# Mutations in a minibinder against a halobacterial MarR regulator

The target was a MarR family transcriptional regulator from Halobacteria.

Target sequence: MTRKYTQRDYVHMSVMRVRDWEFDARDIQTVIADDYDTEVSYETIRGALKTLREEGLLELTDDGNHYKRNF

Starting binder, 83 residues: MTKKEREMLEEFSDSYDRVMKFLEKIKKNGESKKLRRKQIKTLEFFIDVLKDEVDDFDFSDDEVKDTLEDMIEEMEEKVKEIQ

Co-folded model of the target and the binder:
Amino acid sequence: MTRKYTQRDYVHMSVMRVRDWEFDARDIQTVIADDYDTEVSYETIRGALKTLREEGLLELTDDGNHYKRNF
Amino acid sequence: MTKKEREMLEEFSDSYDRVMKFLEKIKKNGESKKLRRKQIKTLEFFIDVLKDEVDDFDFSDDEVKDTLEDMIEEMEEKVKEIQ
Repeated sequence: MTRKYTQRDYVHMSVMRVRDWEFDARDIQTVIADDYDTEVSYETIRGALKTLREEGLLELTDDGNHYKRNF
Repeated sequence: MTKKEREMLEEFSDSYDRVMKFLEKIKKNGESKKLRRKQIKTLEFFIDVLKDEVDDFDFSDDEVKDTLEDMIEEMEEKVKEIQ
């Protein structure tokens, strides 16, 4: 596989791989570091998760602090 | 099948169910064409990630691989249907 992934691509890939039903940006940052051996800034992750929520692919939990997948 | 293959099958089955359900929502919703294209593009990327995982995994059980590939093909066909 020779595809070059963007930082946003890593966030998307990590949302697919996160094991917890509810997760936050720190959880995604950990997945990116552990599974892809790369670093993506917390702010980039926050922005990508917000965009996924706006698309309806994620929703915020009742506490407003975590996301869950709608897919 | 191995334990890892069973876990993979369970995870893909969950992803399959959710992706298919979300694609039906896109089909039925009156979302803007712009939002719909973004949702489909994002789901296409997720499906491609699943394809890469199947291609990269060393299966001991060919029936597990075939089942996962069938799930992926069904998701791809659904995406084509709603475009």

The target's site combined nonpolar side chains (M13, M16, L57, F71) with charged ones (D9, R17, E55, R69), and the binder met it with helices 1 and 2. All structures and outcomes here are computed predictions, untested by experiment.

Mutations always refer to the binder. Each round began from the best design so far, called the current lead.

## Round 1: S32->P, T42->I and F46->M

This variant was predicted to bind on par with the starting design, which remained the current lead. On helix 2, I42 gave up threonine's hydrogen bond to target E55 but added nonpolar contact with target L52, possibly an even trade. M46 kept the same target partners, H12, M16 and F71. Loop position 32 made no lasting contact.

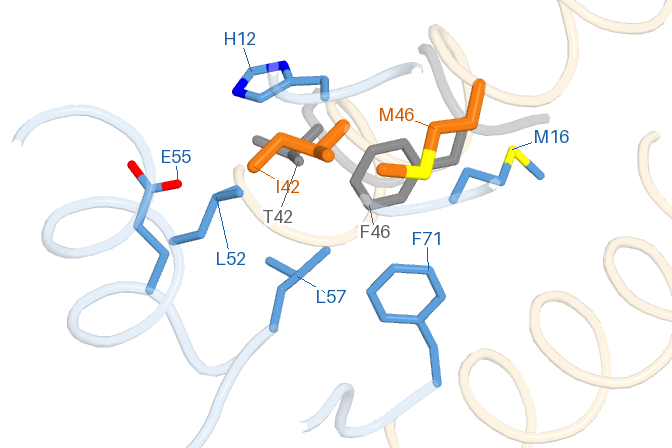
T42->I and F46->M near target M16, E55 and L57, with old side chains gray, new ones orange and target residues blue. The close-ups each come from a single predicted structure, whose polar contacts are dashed; a bond that most other predictions lack is treated as absent in the text.

## Round 2: R18->Y and F45->Q

Modelled binding showed a loss relative to the current lead. On helix 2, F45 had rested against target Y5, D9, H12 and M13, whereas polar Q45 only grazed target R8 and H12. The binder shifted, with Y18 on helix 1 meeting target M16, L57 and F71. Lost aromatic packing may have outweighed the new contacts.

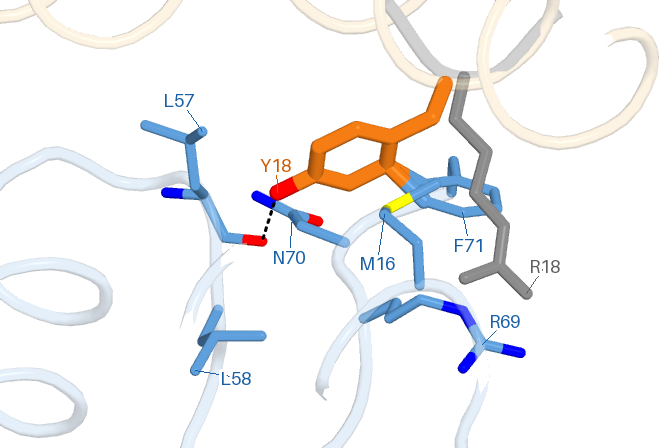
R18->Y near target M16, L57 and F71, with the old binder laid onto the new pose.

## Round 3: L35->F

The predicted effect on binding was neutral. The larger ring on helix 2 reached target E54 as well as E55, while binder E53 lost its salt bridge to target R17. Extra bulk against these acidic residues appeared to offer little.

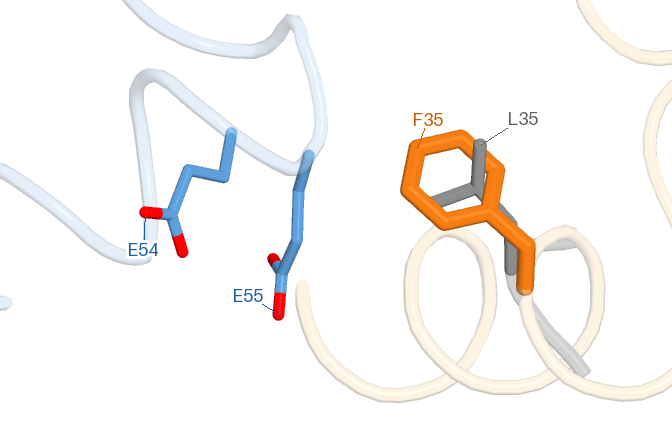
L35->F beside target E54 and E55.

## Round 4: F46->K and V49->W

Computed against the current lead, the outcome was negative for binding. K46 hydrogen-bonded to the backbone of target F71, but put a positive charge beside target R69 and against nonpolar M16. Bulky W49 contacted target M16 and R17 instead of M13, and hydrogen bonds to target Y5 and E55 disappeared elsewhere. Either charge or bulk could have been responsible.

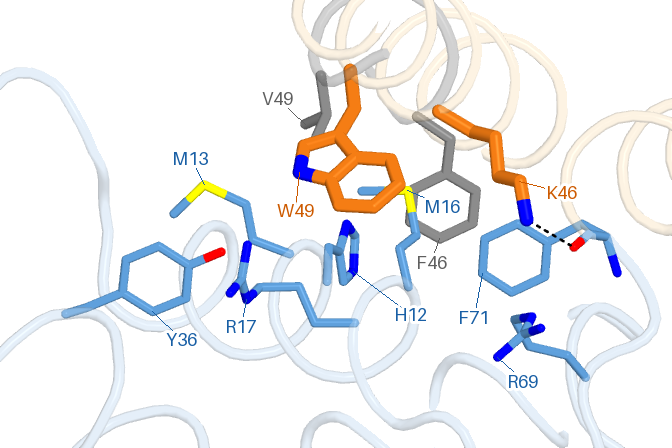
F46->K and V49->W among target M13, M16, R17, R69 and F71.

## Round 5: T2->S and S15->N

The prediction was a gain of affinity, and this variant became the current lead. On helix 1, S15 had scarcely reached target M16. The longer N15 packed against it, and its amide hydrogen-bonded to that residue's backbone and to target R69. Salt bridges also formed from binder E11 to target R17 and from binder D52 to target R3. Loop position 2 made no lasting contact, so N15 was the likelier contributor, although it was not tested alone.

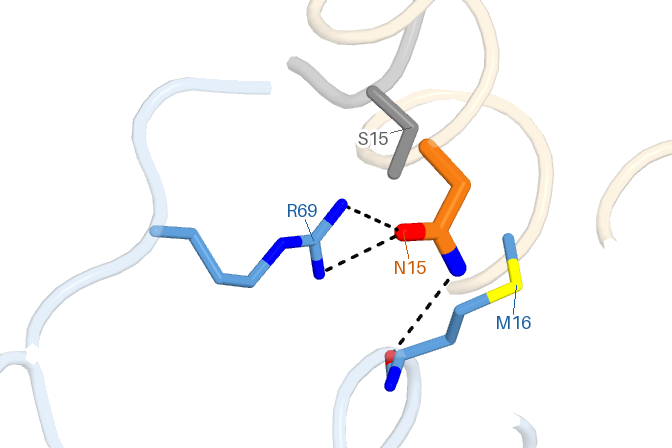
S15->N beside target M16 and R69.

## Round 6: N15->S, L43->F and F45->D

This variant was expected to bind more weakly than the current lead. Returning to S15 removed the amide's hydrogen bonds, and D45 replaced aromatic packing with a negative charge near target D9. Both were plausible costs, which the added contact between binder F43 and target M16 apparently did not offset.

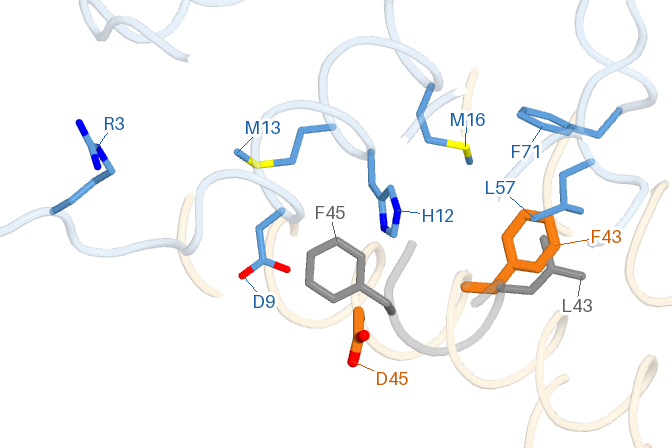
F45->D and L43->F near target D9, H12, M16 and F71.

## Round 7: Q39->Y and D52->R

Modelled binding fell far below that of the current lead. On helix 2, Q39 had hydrogen-bonded to the backbone of target E55, while D52 had engaged target R3 and Y5. The variant could not be placed reliably, so its contacts were unknown. Repulsion between binder R52 and target R3 was one possible cause.

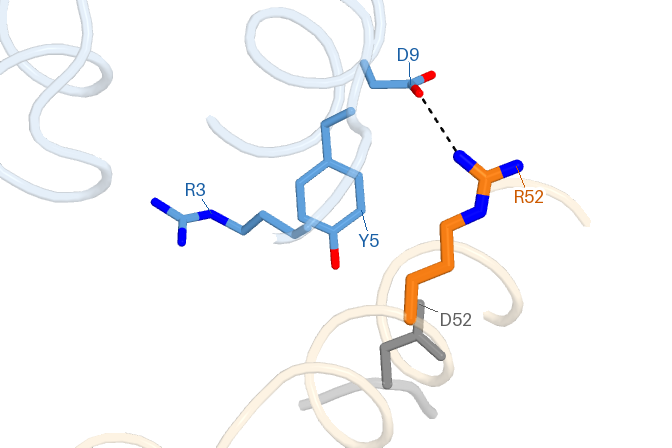
D52->R with target R3, Y5 and D9.

## Round 8: F45->H and D56->L

The pair had a neutral effect on predicted binding. H45 lost contact with target M13 but both packed against and hydrogen-bonded to target D9 and H12, suggesting that a polar ring could serve here. Farther along helix 2, L56 exchanged contact with target T2 for a light touch on target R3 and Y5.

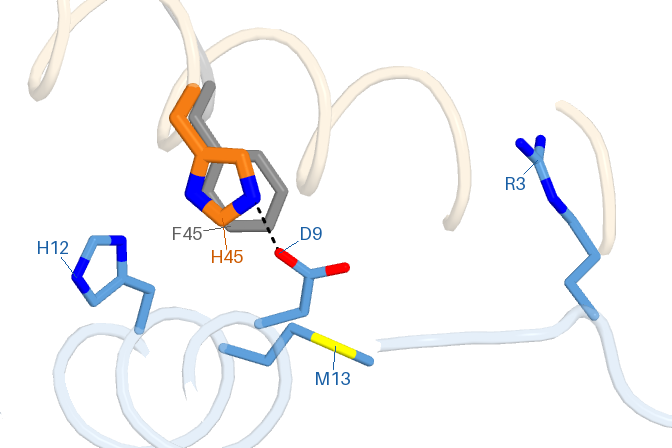
F45->H beside target D9, H12 and M13.

## Round 9: E11->L and F46->M

The computed comparison with the current lead was positive for binding, and both mutations were carried forward. On helix 1, L11 lay against target R17 without the former salt bridge. Flexible M46 kept target M16 and exchanged target H12 and F71 for L57. Binder K25 gained a hydrogen bond to the backbone of target N70, while binder N15 lost its bond to target R69. Since M46 had been part of a neutral variant in round 1, the gain may have depended on L11 or on the combination.

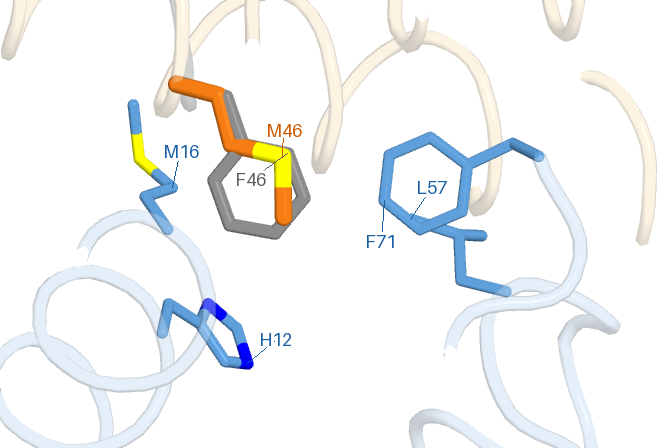
F46->M among target H12, M16, L57 and F71.

## Round 10: R18->Y and L43->F

A loss of affinity was predicted. Y18 removed a like-charge pairing with target R69 and hydrogen-bonded to the backbone of target L57, against which binder F43 also packed. These seemingly useful contacts did not explain the result, although binder K25 lost its bond to the backbone of target N70.

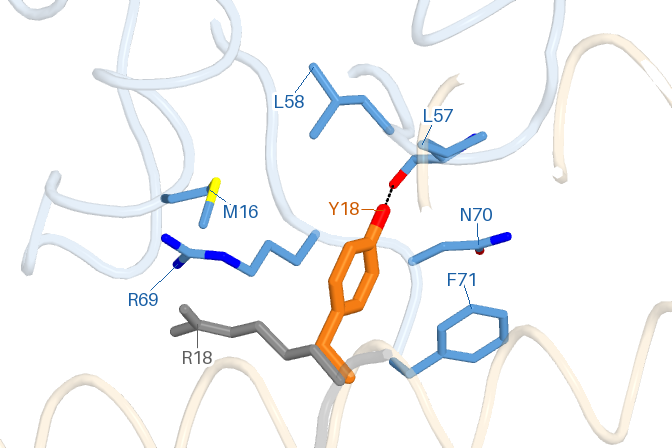
R18->Y beside target L57, R69 and F71.

## Round 11: K21->R, E53->Y and E77->A

This variant was predicted to bind more strongly and replaced the current lead. On helix 2, Y53 traded a salt bridge with target R17 for hydrogen bonds to both target R17 and Y36. Binder R21 only brushed target F71, and position 77 on helix 3 had no lasting contact. Tyrosine's longer reach was a plausible explanation, though not an isolated one.

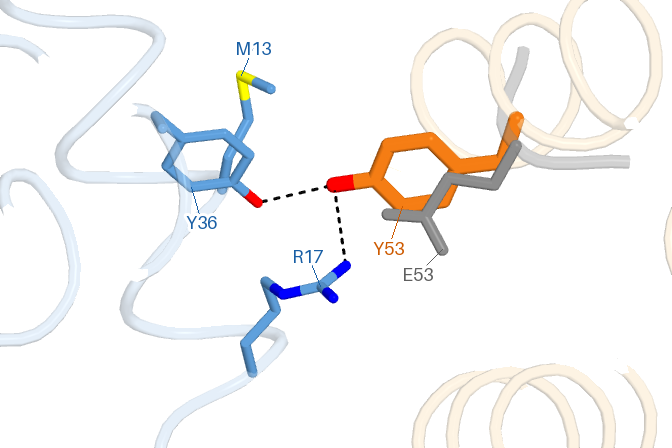
E53->Y near target M13, R17 and Y36.

## Round 12: E10->H and L50->R

In modelled binding, the result was a large loss against the current lead. R50 on helix 2 still met target M16, but brought a charge to that nonpolar side chain. On helix 1, H10 lost a faint contact with target R19, L11 left target R17, and N15 left target M16. The arginine may have disturbed how the two helices fitted around the methionine.

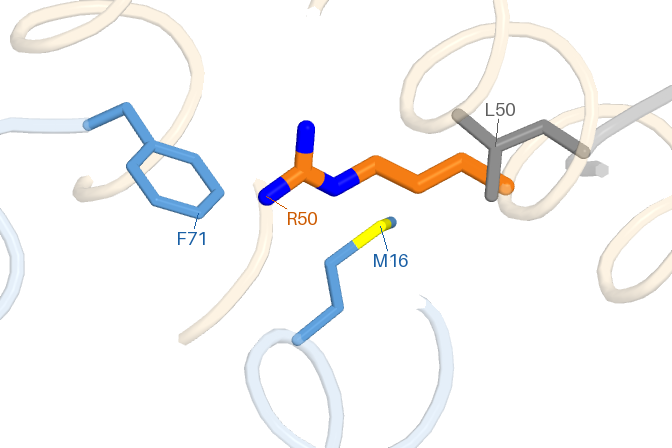
L50->R beside target M16 and F71.

## Round 13: L11->V and F45->V

The predicted effect was strongly unfavorable for binding. V11 retained contact with target R17, but V45 hardly reached target D9 and H12 and lost target Y5 and M13. Nonpolar character alone therefore seemed insufficient at position 45, where valine lacked the breadth of a ring.

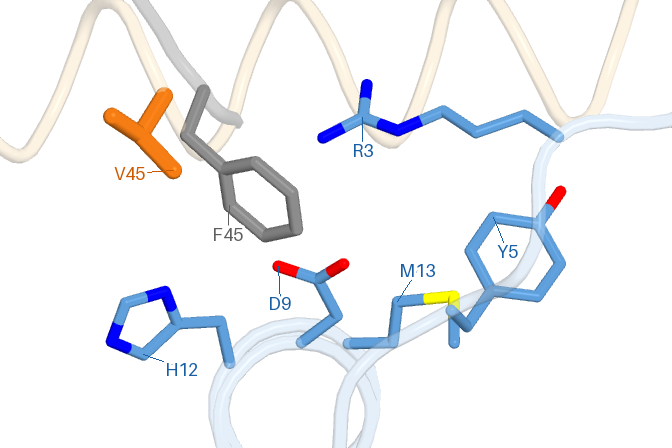
F45->V near target Y5, D9, H12 and M13.

## Round 14: L35->T, Q39->K and D56->E

Computed against the current lead, the outcome was strongly negative for binding. The shorter T35 lost contact with target E55. K39 stayed against that residue but lost glutamine's hydrogen bond to its backbone and formed no salt bridge. Position 56 lost only a marginal contact with target M1, making a loosened hold on target E55 the likelier cause.

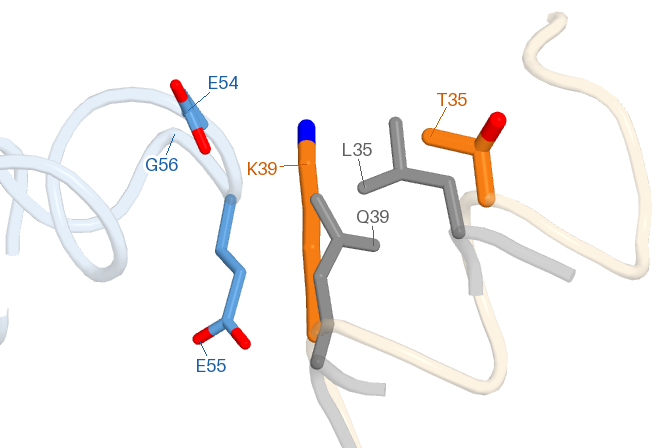
Q39->K and L35->T beside target E54, E55 and G56.

## Round 15: F12->V

The prediction was a gain of affinity, and V12 entered the current lead. Neither side chain at this helix 1 position contacted the target steadily, and binder D52 lost its hydrogen bond to target Y5. The contacts did not explain the gain, which may have arisen from packing within the binder.

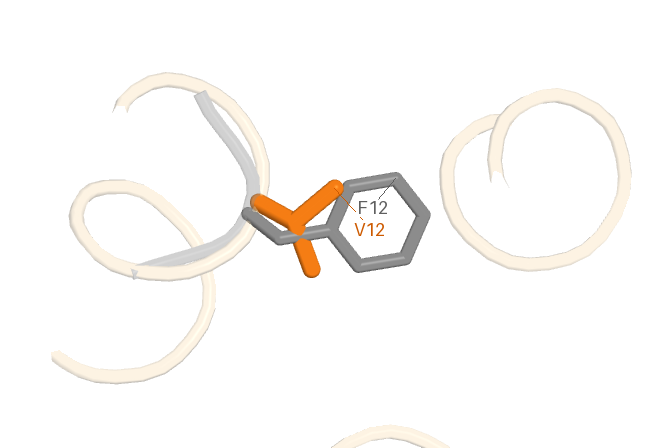
F12->V, with no target residue close enough to be drawn.

## Round 16: E76->Q

This variant was expected to bind about as well as the current lead. The mutation removed a charge on helix 3, away from the target. Binder D52 lost its salt bridge to target R3 at no evident cost.

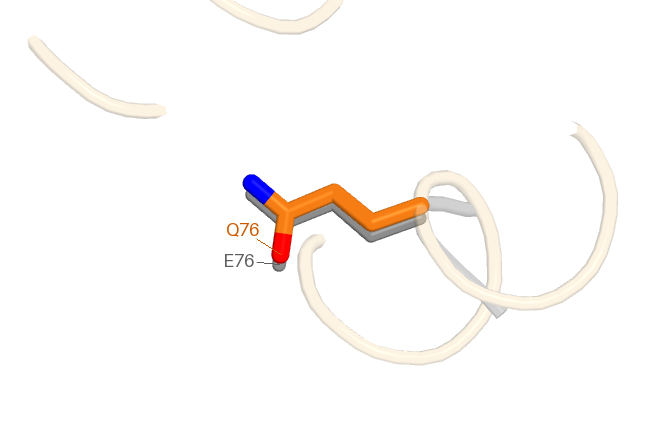
E76->Q, with no target residue near enough to appear.

## Round 17: E10->N and M46->F

Modelled binding showed parity with the current lead. N10 lost a salt bridge to target R19, but binder E7 formed one instead, perhaps compensating. F46 kept target M16 and F71 while exchanging target L57 for H12, consistent with either nonpolar residue fitting here.

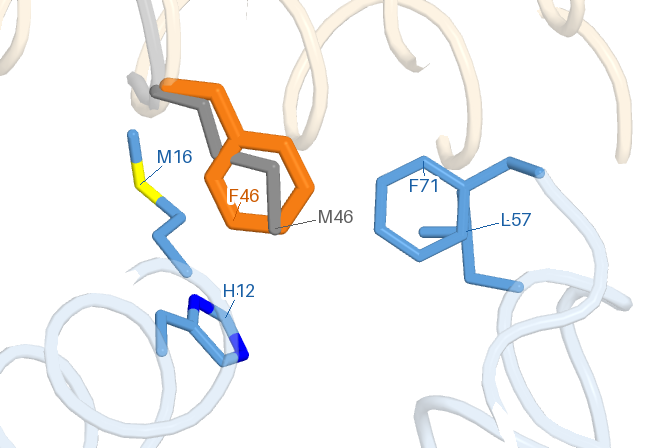
M46->F among target H12, M16, L57 and F71.

## Round 18: R18->F and Q39->A

The effect on predicted binding was highly unfavorable. F18 packed against target L57, R69 and F71 but could not keep arginine's hydrogen bond to the backbone of target M16. Small A39 likewise lost the bond to the backbone of target E55. Added nonpolar contact apparently could not replace these bonds, whose separate contributions were unresolved.

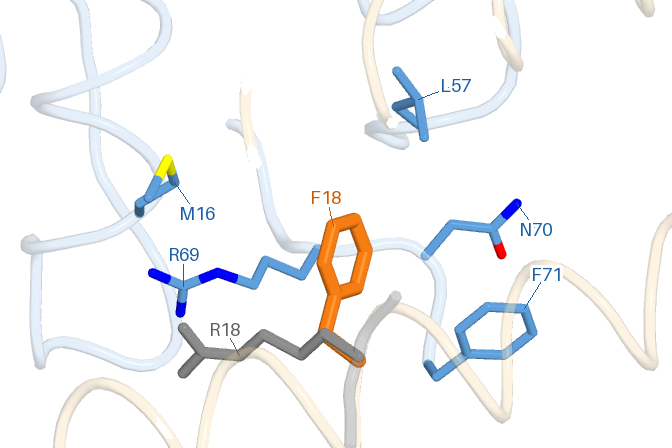
R18->F near target M16, L57, R69 and F71.

## Round 19: K25->R and D66->T

Essentially no change in affinity was predicted, so the current lead stood. R25 on helix 1 preserved the positive charge and the hydrogen bond to the backbone of target N70, with packing in place of a second bond. Position 66 on helix 3 made no lasting contact, and binder E10 lost its salt bridge to target R19.

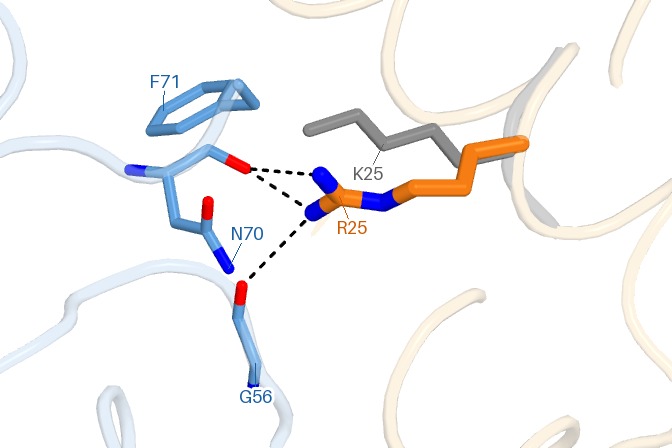
K25->R beside target G56, N70 and F71.

## The final design

The best design came from round 15 and was predicted to bind far better than the start, with a confidently modelled interface. It carried T2->S, E11->L, F12->V, S15->N, K21->R, F46->M, E53->Y and E77->A.

Final sequence: MSKKEREMLELVSDNYDRVMRFLEKIKKNGESKKLRRKQIKTLEFMIDVLKDYVDDFDFSDDEVKDTLEDMIEEMEAKVKEIQ

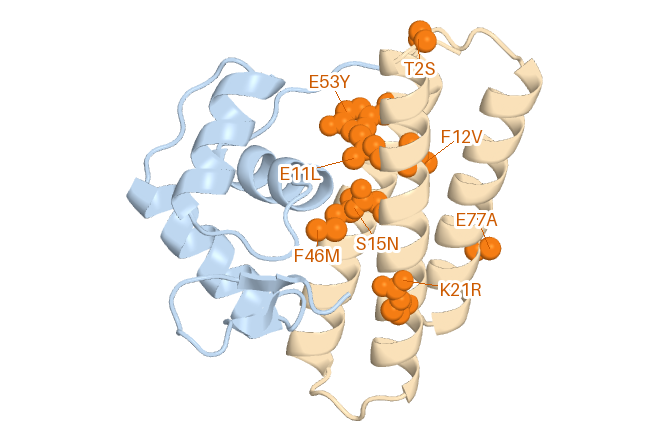
The final complex, with the target pale blue, the binder pale orange and side chains that differ from the start as orange spheres.

## What the predictions favored

The predictions favored a nonpolar center on helix 2. It comprised a ring at position 45 (phenylalanine, with histidine tolerated) against target D9 and H12, methionine or phenylalanine at 46, and V49 and L50 over the target's M13 and M16 patch.

Around this center, they favored hydrogen bonds to the target backbone: binder N15 and R18 to target M16, binder K25 (or arginine) to target N70, and binder Q39 to target E55. Improved variants also placed L11 against target R17 and Y53 within bonding reach of target Y36. Binder V12, outside the interface, gave the only gain traced to a single mutation.

The changes to avoid were less certain, because each came with other mutations. Predicted binding fell in variants with glutamine, aspartate or valine at binder position 45, a positive charge at 46, 50 or 52, an aromatic residue at 18, 43 or 49, or any tested replacement of Q39.